# Side-chain swaps in an antibody Fv against a bacterial DUF4926 protein

The Fv covered a patch of β-strands on a bacterial DUF4926 domain-containing protein, along with neighbouring loops and a small piece of helix. Valine, leucine, phenylalanine and methionine made much of this surface greasy, with several acidic side chains and a lysine around them.

Target sequence: MKTLDVVALVKDCPEEGLRRGQVGTVVDAPSPGVYLVEFADIGGEPYAFLMAPETDLLVLHHRPALKVA

Starting Fv: VH: EVQLVESGGGLVQPGGSLRLSCAASGFTFDYHYMNWVRQAPGKGLEWVGEIHLKVEGGTTHYAESVKGRFTISRDDSKNSLYLQMNSLKTEDTAVYYCARTRYLLSSSYRYYRILDPWGQGTTVTVSS VL: DIVMTQTPLSLSVTPGQPASISCKSSQSLLDKKGRTGLNWVLQKPGQSPQRLIYEVSNRDSGVPDRFSGSGSGTDFTLKISRVEAEDVGVYYCMQSLEGYTFGQGTKLEIK

In silico complex, binder last:
Amino acid sequence: MKTLDVVALVKDCPEEGLRRGQVGTVVDAPSPGVYLVEFADIGGEPYAFLMAPETDLLVLHHRPALKVA
Amino acid sequence: EVQLVESGGGLVQPGGSLRLSCAASGFTFDYHYMNWVRQAPGKGLEWVGEIHLKVEGGTTHYAESVKGRFTISRDDSKNSLYLQMNSLKTEDTAVYYCARTRYLLSSSYRYYRILDPWGQGTTVTVSS
Amino acid sequence: DIVMTQTPLSLSVTPGQPASISCKSSQSLLDKKGRTGLNWVLQKPGQSPQRLIYEVSNRDSGVPDRFSGSGSGTDFTLKISRVEAEDVGVYYCMQSLEGYTFGQGTKLEIK
Repeated sequence: MKTLDVVALVKDCPEEGLRRGQVGTVVDAPSPGVYLVEFADIGGEPYAFLMAPETDLLVLHHRPALKVA
Repeated sequence: EVQLVESGGGLVQPGGSLRLSCAASGFTFDYHYMNWVRQAPGKGLEWVGEIHLKVEGGTTHYAESVKGRFTISRDDSKNSLYLQMNSLKTEDTAVYYCARTRYLLSSSYRYYRILDPWGQGTTVTVSS
Repeated sequence: DIVMTQTPLSLSVTPGQPASISCKSSQSLLDKKGRTGLNWVLQKPGQSPQRLIYEVSNRDSGVPDRFSGSGSGTDFTLKISRVEAEDVGVYYCMQSLEGYTFGQGTKLEIK
């Protein structure tokens, strides 16, 4: 997991207004296994900023994994 | 609503010990660094120390004035921050605040570290 | 190890007049990512401290635009363009580069 990865939150954080499946972008990694994530709406407007452990984040992929036959 | 509530303050003799608690609500406690800050009567603010996330090993940092005497800990299952104060001195007399480290994103894609919010404080008096 | 020095330590201002508070650090507050770890905190009478300005010049939500911060490196200033009765309290600069260190505080009073 690295800066600019698109990630989803894998648990609810209702006190921050975030829920499982909320999509964000990694903007920094201040220490090993911990990431600063910016959450933006569909229009690209940021609404939350969370420091989260890697274990609570899932890297999202835009293309299917390909196998070479 | 984000809230921090300190407790455990009181009167203690020099050389004694006291444990302060801070109950947190309204945010995901395990995702934030937490701090203690104190204010002696009629004096300014003095940072005491910070504890990092449990997933980082719960690393702590202290002001020189309290190193070796104070220990910060956290229990994420109880949303609680603690300050164990040992070998207390009269100069440790103060109101003790807990405060959350918060990261803010600026319009320049930079983030900044601030203390927000602060609790109401709990008073510790060290005197004979 | 960063020392923060505020001047003046006390300020008595007629309502509607400007106020200016200086803060100097013993070393540059510019970090390796180009951020400057200088903040301002206000403690109103009988209240806990509250955030006012972060990273030199950014006002916290709900802070009136009569408050402005400026400076760089080791020299910083908080200005209030027109002081109001609600502005009384103690103003602290705070560095957040290495741990946290507060200035001595500047007490603002109304004449």

All structures and outcomes here were computed, with no measured affinities behind them. Numbering is sequential along each chain. Binder residues carry VH or VL, and the rest belong to the target. Each step was built on and compared with the incumbent, the best design up to that point.

## 1. VH Phe27Lys, VH Glu56Ser, VH Tyr103Leu and VL Lys33His

Before these swaps, VH Phe27 made a backbone hydrogen bond to Glu15, and VH Glu56 hydrogen-bonded to Ser31 and touched Val34. VH Tyr103 lay against Leu36, Phe49 and Met51, while VL Lys33 formed a salt bridge with Asp28.

The combination scored far below the starting Fv, and no reliable complex could be modelled. Losing an aromatic ring and a charge pair together was plausibly costly, but no single swap could be blamed.

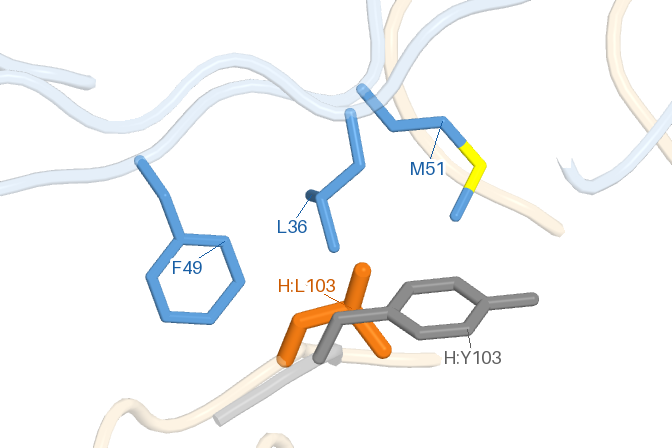
VH Tyr103Leu is shown with the old side chain in gray, the new one in orange, and target Leu36, Phe49 and Met51 in blue. Here and below, any dashes link polar atoms that lie close in one sampled model; the discussion ignores those that don't recur across predictions.

## 2. VH Thr28Ala, Tyr31Phe, Glu56Gln and Tyr111Arg

VH Thr28 hydrogen-bonded to Glu15 and Glu16, and VH Glu56 to Ser31. VH Tyr31 nestled among Lys11, Cys13 and Leu50 through Pro53, with a hydrogen bond to Asp56. VH Tyr111 bonded to Asp28 and covered Leu36 and Phe49.

These swaps were predicted to weaken binding greatly, leaving the Fv's placement uncertain. Both tyrosines had combined packing with hydrogen bonding, which their replacements probably could not reproduce.

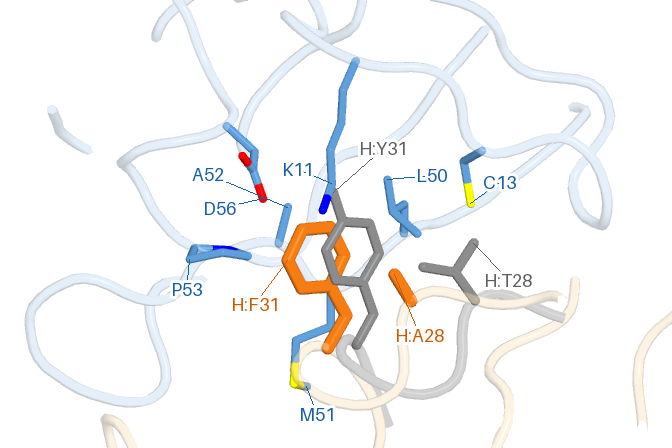
VH Tyr31Phe and VH Thr28Ala appear with target Lys11, Cys13, Leu50 through Pro53, and Asp56.

## 3. VH Leu53Glu

VH Leu53, in CDR-H2, rested on Val34 and Met51. Glutamate there underperformed badly in silico and gave no trustworthy pose. A carboxylate pressed against two nonpolar side chains would give up water without gaining a partner, which likely explains the penalty.

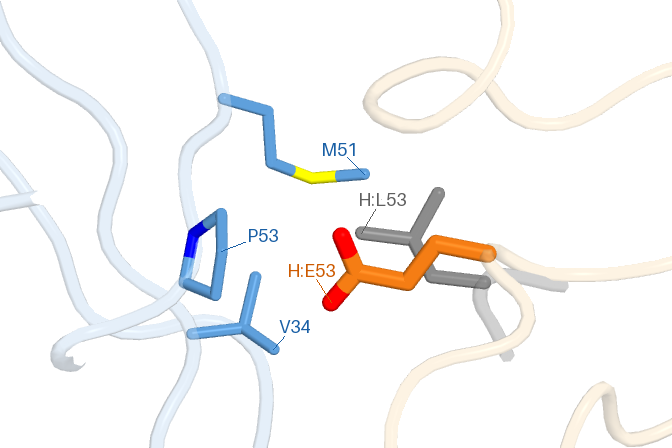
VH Leu53Glu is drawn beside target Val34, Met51 and Pro53.

## 4. VH Ser108Arg

VH Ser108, in CDR-H3, had no consistent contact with the target. Arginine was predicted to strengthen binding substantially, and this variant became the incumbent.

The new side chain only grazed Glu38. Elsewhere, VH Tyr33 gained a hydrogen bond to Ser31, while VH Glu56 stopped packing against that serine. Positive charge near an acidic surface may have helped, although such light contact hardly explained so large a gain.

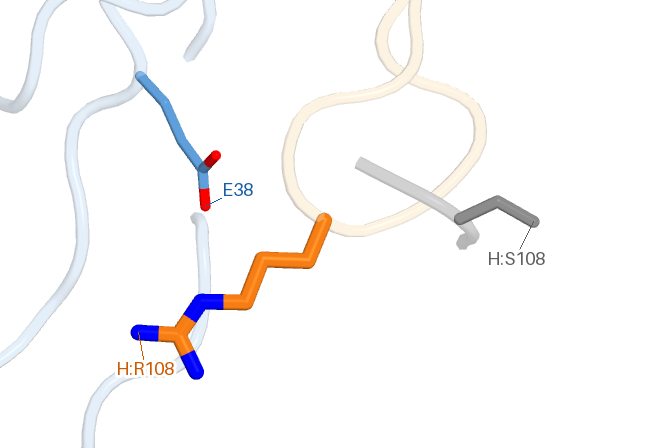
VH Ser108Arg is shown with target Glu38.

## 5. VH Val55Leu and VL Lys33Asn

VH Val55 sat against Pro53, and VL Lys33, in CDR-L1, paired with Asp28. The double swap scored below the incumbent.

VH Leu55 still met Pro53, but VL Asn33 offered Asp28 only a neutral hydrogen bond. The salt bridge from VH Asp30 to Lys11 also disappeared, along with some packing by VH Tyr31 and VH Leu53. Either the lost charge pairing or the extra bulk in CDR-H2 could have been responsible.

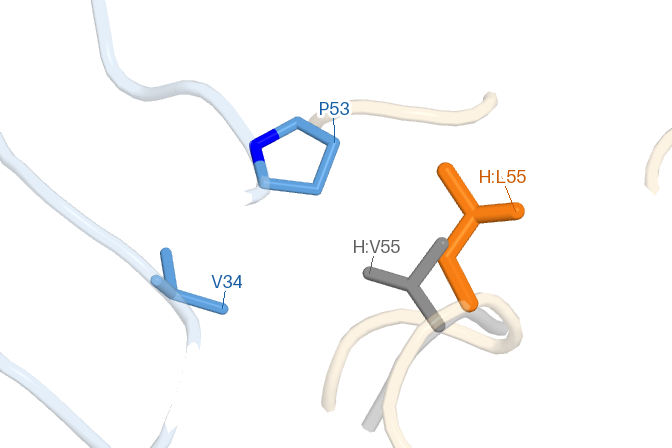
VH Val55Leu appears next to target Val34 and Pro53.

## 6. VH Leu104Asn and Leu105Phe

In CDR-H3, VH Leu104 brushed Phe49, while VH Leu105 lay against Glu38, Pro46 and Phe49. Replacing both was predicted to be beneficial, and the pair was carried forward.

VH Asn104 stayed peripheral, but VH Phe105 spread across Pro46, Tyr47, Ala48 and Phe49, and VH Arg108 reached Gly44. This broader coverage may have outweighed lost contacts with Lys11, Val27 and Ser31, though the two swaps were not separated.

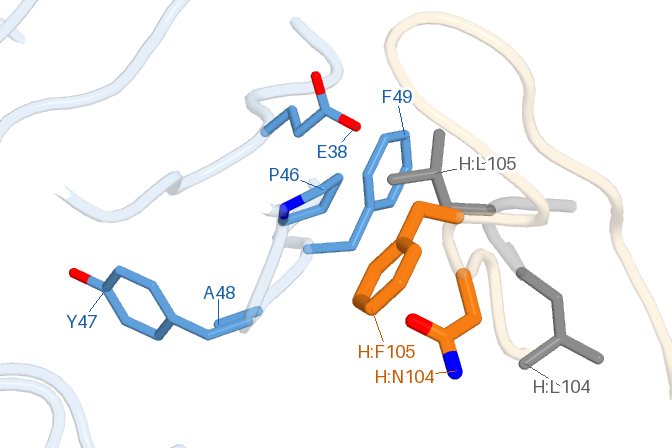
VH Leu105Phe and VH Leu104Asn are drawn with target Glu38 and Pro46 through Phe49.

## 7. VH Phe27Lys and Phe105Leu

VH Phe27 now made only glancing contact with Glu15 and Glu16, while VH Phe105 covered Pro46 through Phe49. The variant scored far below the incumbent.

VH Lys27 skimmed Glu15 without forming a salt bridge, and VH Leu105 returned to Glu38, Pro46 and Phe49. VH Thr28 lost its hydrogen bonds to Glu16, although VH Arg108 gained a salt bridge with Glu38. A disturbed CDR-H1, reduced CDR-H3 coverage or both might account for the drop.

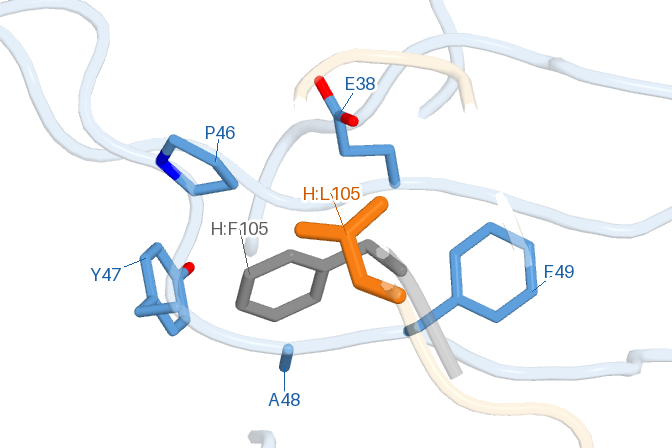
VH Phe105Leu is shown against target Glu38 and Pro46 through Phe49.

## 8. VH Asn104Ile

VH Asn104 had just a light touch on Phe49. Isoleucine was predicted to be strongly deleterious.

It made no steady target contact, and VH Arg108 left Gly44 while VH Tyr109 regained Val27. These small shifts did not explain the size of the loss; an effect on loop shape is one possibility.

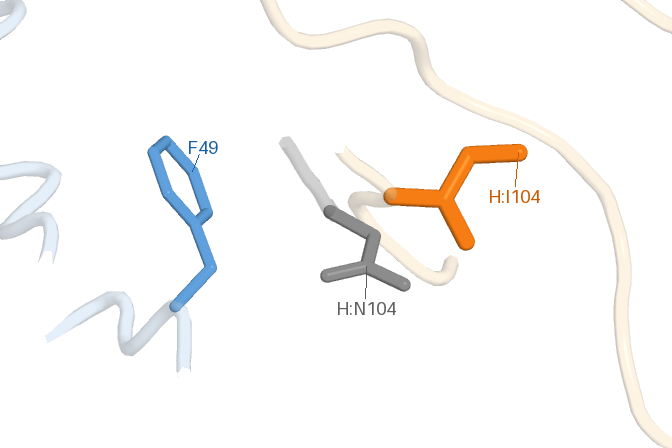
VH Asn104Ile appears with target Phe49.

## 9. VH Leu53Val, Asn104Ile, Phe105Leu and Tyr109Arg

VH Leu53 contacted Val34 and Met51, VH Asn104 grazed Phe49, and VH Phe105 spanned Pro46 through Phe49. VH Tyr109 leaned on Thr25 and Glu38, with a backbone hydrogen bond to the latter.

This variant outperformed the incumbent in silico, and all four swaps were kept.

VH Val53 and VH Ile104 touched the target only lightly, VH Leu105 met Glu38 and Phe49, and VH Arg109 had no stable partner. However, VH Asp30 regained its salt bridge with Lys11, and VH Tyr103 reached Pro30. The Fv may have seated better overall. VH Asn104Ile had been costly alone, so either its effect depended on its neighbours or the other swaps compensated.

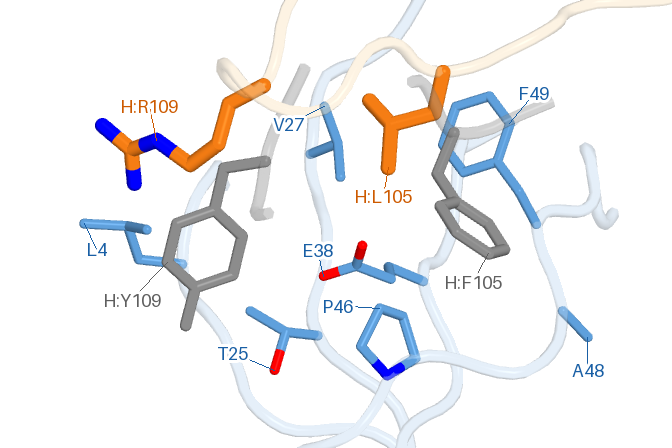
VH Phe105Leu and VH Tyr109Arg are drawn with target residues including Thr25, Val27, Glu38, Pro46 and Phe49.

## 10. VH Tyr111Leu

VH Tyr111, in CDR-H3, hydrogen-bonded to Asp28 and lay over Asp28, Leu36 and Phe49. Leucine was predicted to weaken binding sharply.

Of those partners, only Leu36 remained. VH Tyr31 picked up contacts, but the Lys11 salt bridge and a hydrogen bond to Glu16 were lost. Tyrosine probably suited this spot because its ring covered nonpolar surface while its hydroxyl reached the adjacent carboxylate.

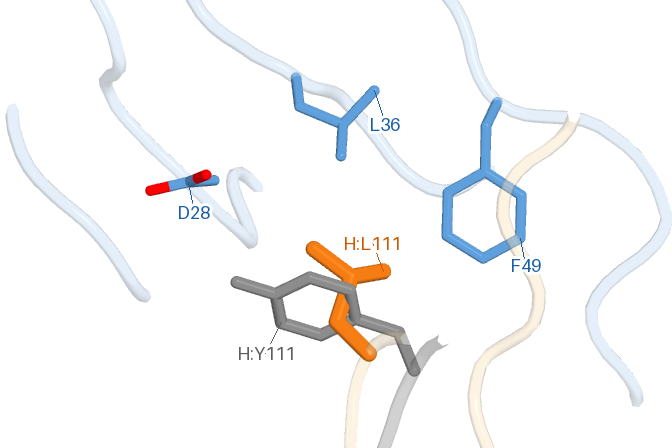
VH Tyr111Leu is shown among target Asp28, Leu36 and Phe49.

## 11. VH Leu105Gly

VH Leu105 was packed against Glu38 and Phe49. With glycine in its place, the design scored far below the incumbent.

Only a faint contact with Phe49 survived at this position, and interactions with Lys11 and Pro30 vanished elsewhere. Removing the side chain likely uncovered hydrophobic surface and made CDR-H3 more flexible.

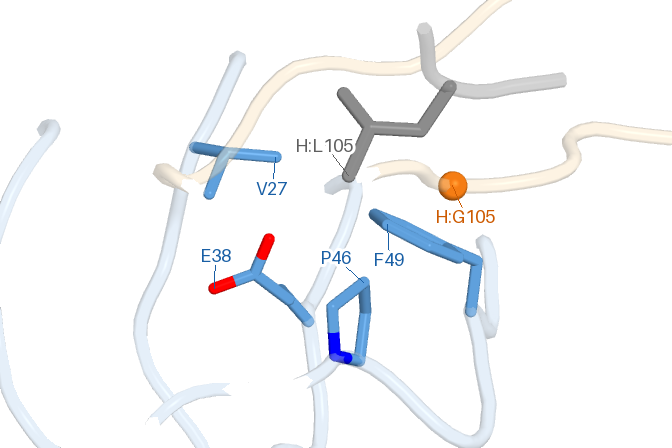
VH Leu105Gly appears with target Val27, Glu38, Pro46 and Phe49.

## 12. VL Lys33Arg

VL Lys33 still formed its salt bridge with Asp28. The swap was predicted to be neutral, so lysine stayed. Arginine made the same bridge, suggesting that positive charge mattered more here than the shape of the group carrying it.

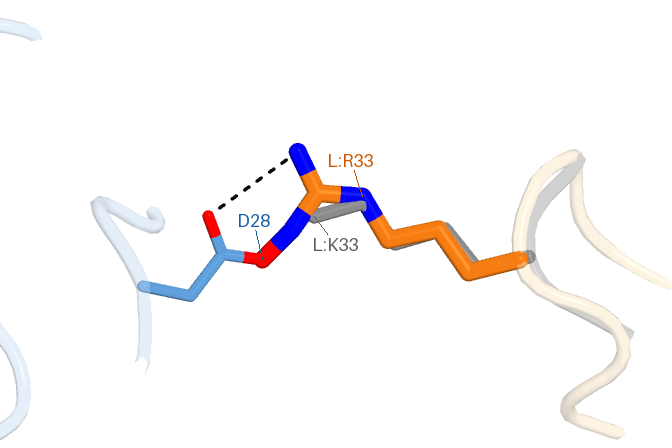
VL Lys33Arg is drawn beside target Asp28.

## 13. VH Asp30Trp, Tyr31Ile, Glu56Leu and Arg109Ile

VH Asp30 paired with Lys11, VH Tyr31 filled its niche and bonded to Asp56, and VH Glu56 bonded to Ser31. VH Arg109 had no regular contact.

The set was predicted to be very harmful, and no dependable binding geometry emerged. Hydrophobic replacements could not supply those polar side-chain interactions, a plausible cause, though each swap's share remained unknown.

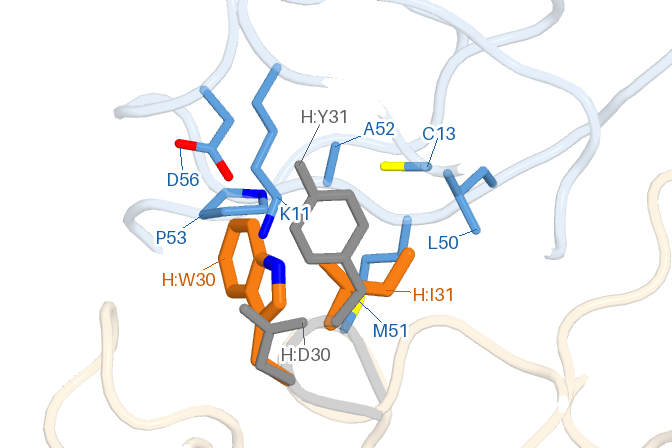
VH Tyr31Ile and VH Asp30Trp are shown with target Lys11, Cys13, Leu50 through Pro53, and Asp56.

## 14. VH Val53Leu

VH Val53 only just reached Val34 and Met51. The variant with leucine restored underperformed in silico.

Leucine packed more fully against both residues, so the contacts alone did not explain the result. Taken with step 3, it suggested a preference for a compact nonpolar side chain, perhaps because valine better suited the shape of CDR-H2.

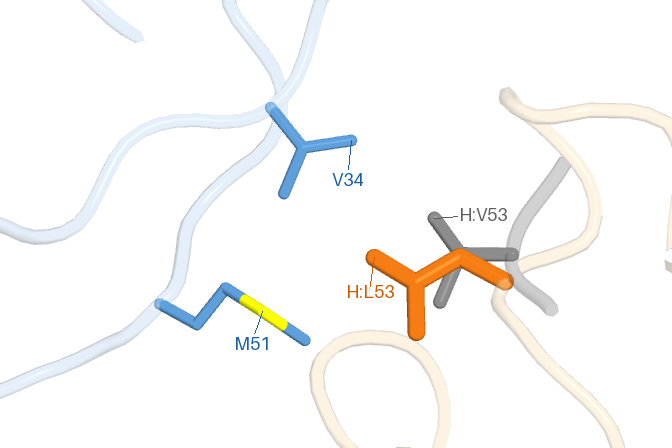
VH Val53Leu appears alongside target Val34 and Met51.

## 15. VH Gly26Asn, Tyr31Leu, Leu105Val and Tyr111Lys

VH Gly26 brushed Glu15, and VH Tyr31 occupied its niche beside Asp56. VH Leu105 met Glu38 and Phe49, while VH Tyr111 engaged Asp28, Leu36 and Phe49.

Together, the swaps scored far below the incumbent, and the complex could not be modelled with confidence. Removing both tyrosines was a likely contributor, though the other swaps may also have mattered.

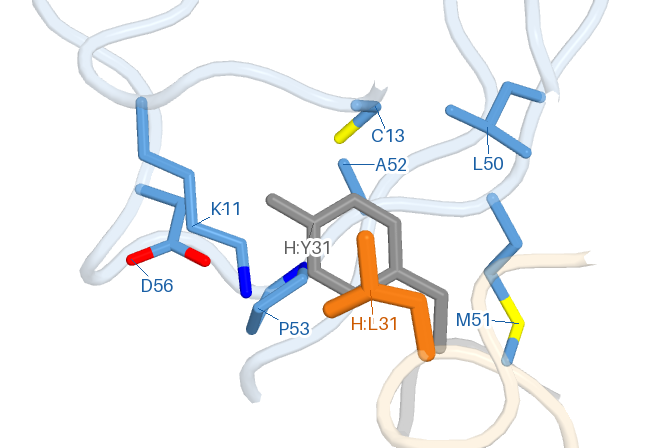
VH Tyr31Leu is drawn with target Lys11, Cys13, Leu50 through Pro53, and Asp56.

## The resulting Fv and what the target favors

The best design was the variant from step 9, which scored far above the start. It differed from the starting Fv by VH Leu53Val, VH Leu104Ile, VH Ser108Arg and VH Tyr109Arg, and its interface was modelled with confidence.

Final Fv: VH: EVQLVESGGGLVQPGGSLRLSCAASGFTFDYHYMNWVRQAPGKGLEWVGEIHVKVEGGTTHYAESVKGRFTISRDDSKNSLYLQMNSLKTEDTAVYYCARTRYILSSRRRYYRILDPWGQGTTVTVSS VL: DIVMTQTPLSLSVTPGQPASISCKSSQSLLDKKGRTGLNWVLQKPGQSPQRLIYEVSNRDSGVPDRFSGSGSGTDFTLKISRVEAEDVGVYYCMQSLEGYTFGQGTKLEIK

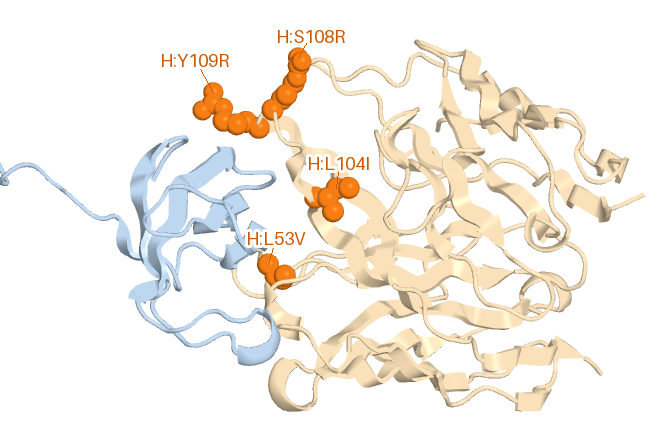
The whole final complex is shown with the target in pale blue, the Fv in pale orange, and side chains that differ from the start as orange spheres.

The predictions favored covering the target's Leu36, Phe49 and Met51 with aromatic and aliphatic side chains. Single swaps supported tyrosine at VH 111, which also reached Asp28, and a substantial hydrophobic residue at VH 105, where leucine and phenylalanine both appeared in incumbents. VH Tyr31 and VH Tyr103 also made broad contacts, although they were only ever replaced alongside other residues. At VH 53, valine was preferred to leucine despite touching less.

Around that core, the favored designs offered complementary polar groups: lysine or arginine at VL 33 for Asp28, VH Asp30 for Lys11, VH Thr28 for Glu16, VH Glu56 for Ser31, and arginine at VH 108 near Glu38. The predictions argued against a carboxylate at VH 53, glycine at VH 105, and trading away the interface tyrosines. They also urged caution at VH 104, where a swap could be costly even with almost no target contact.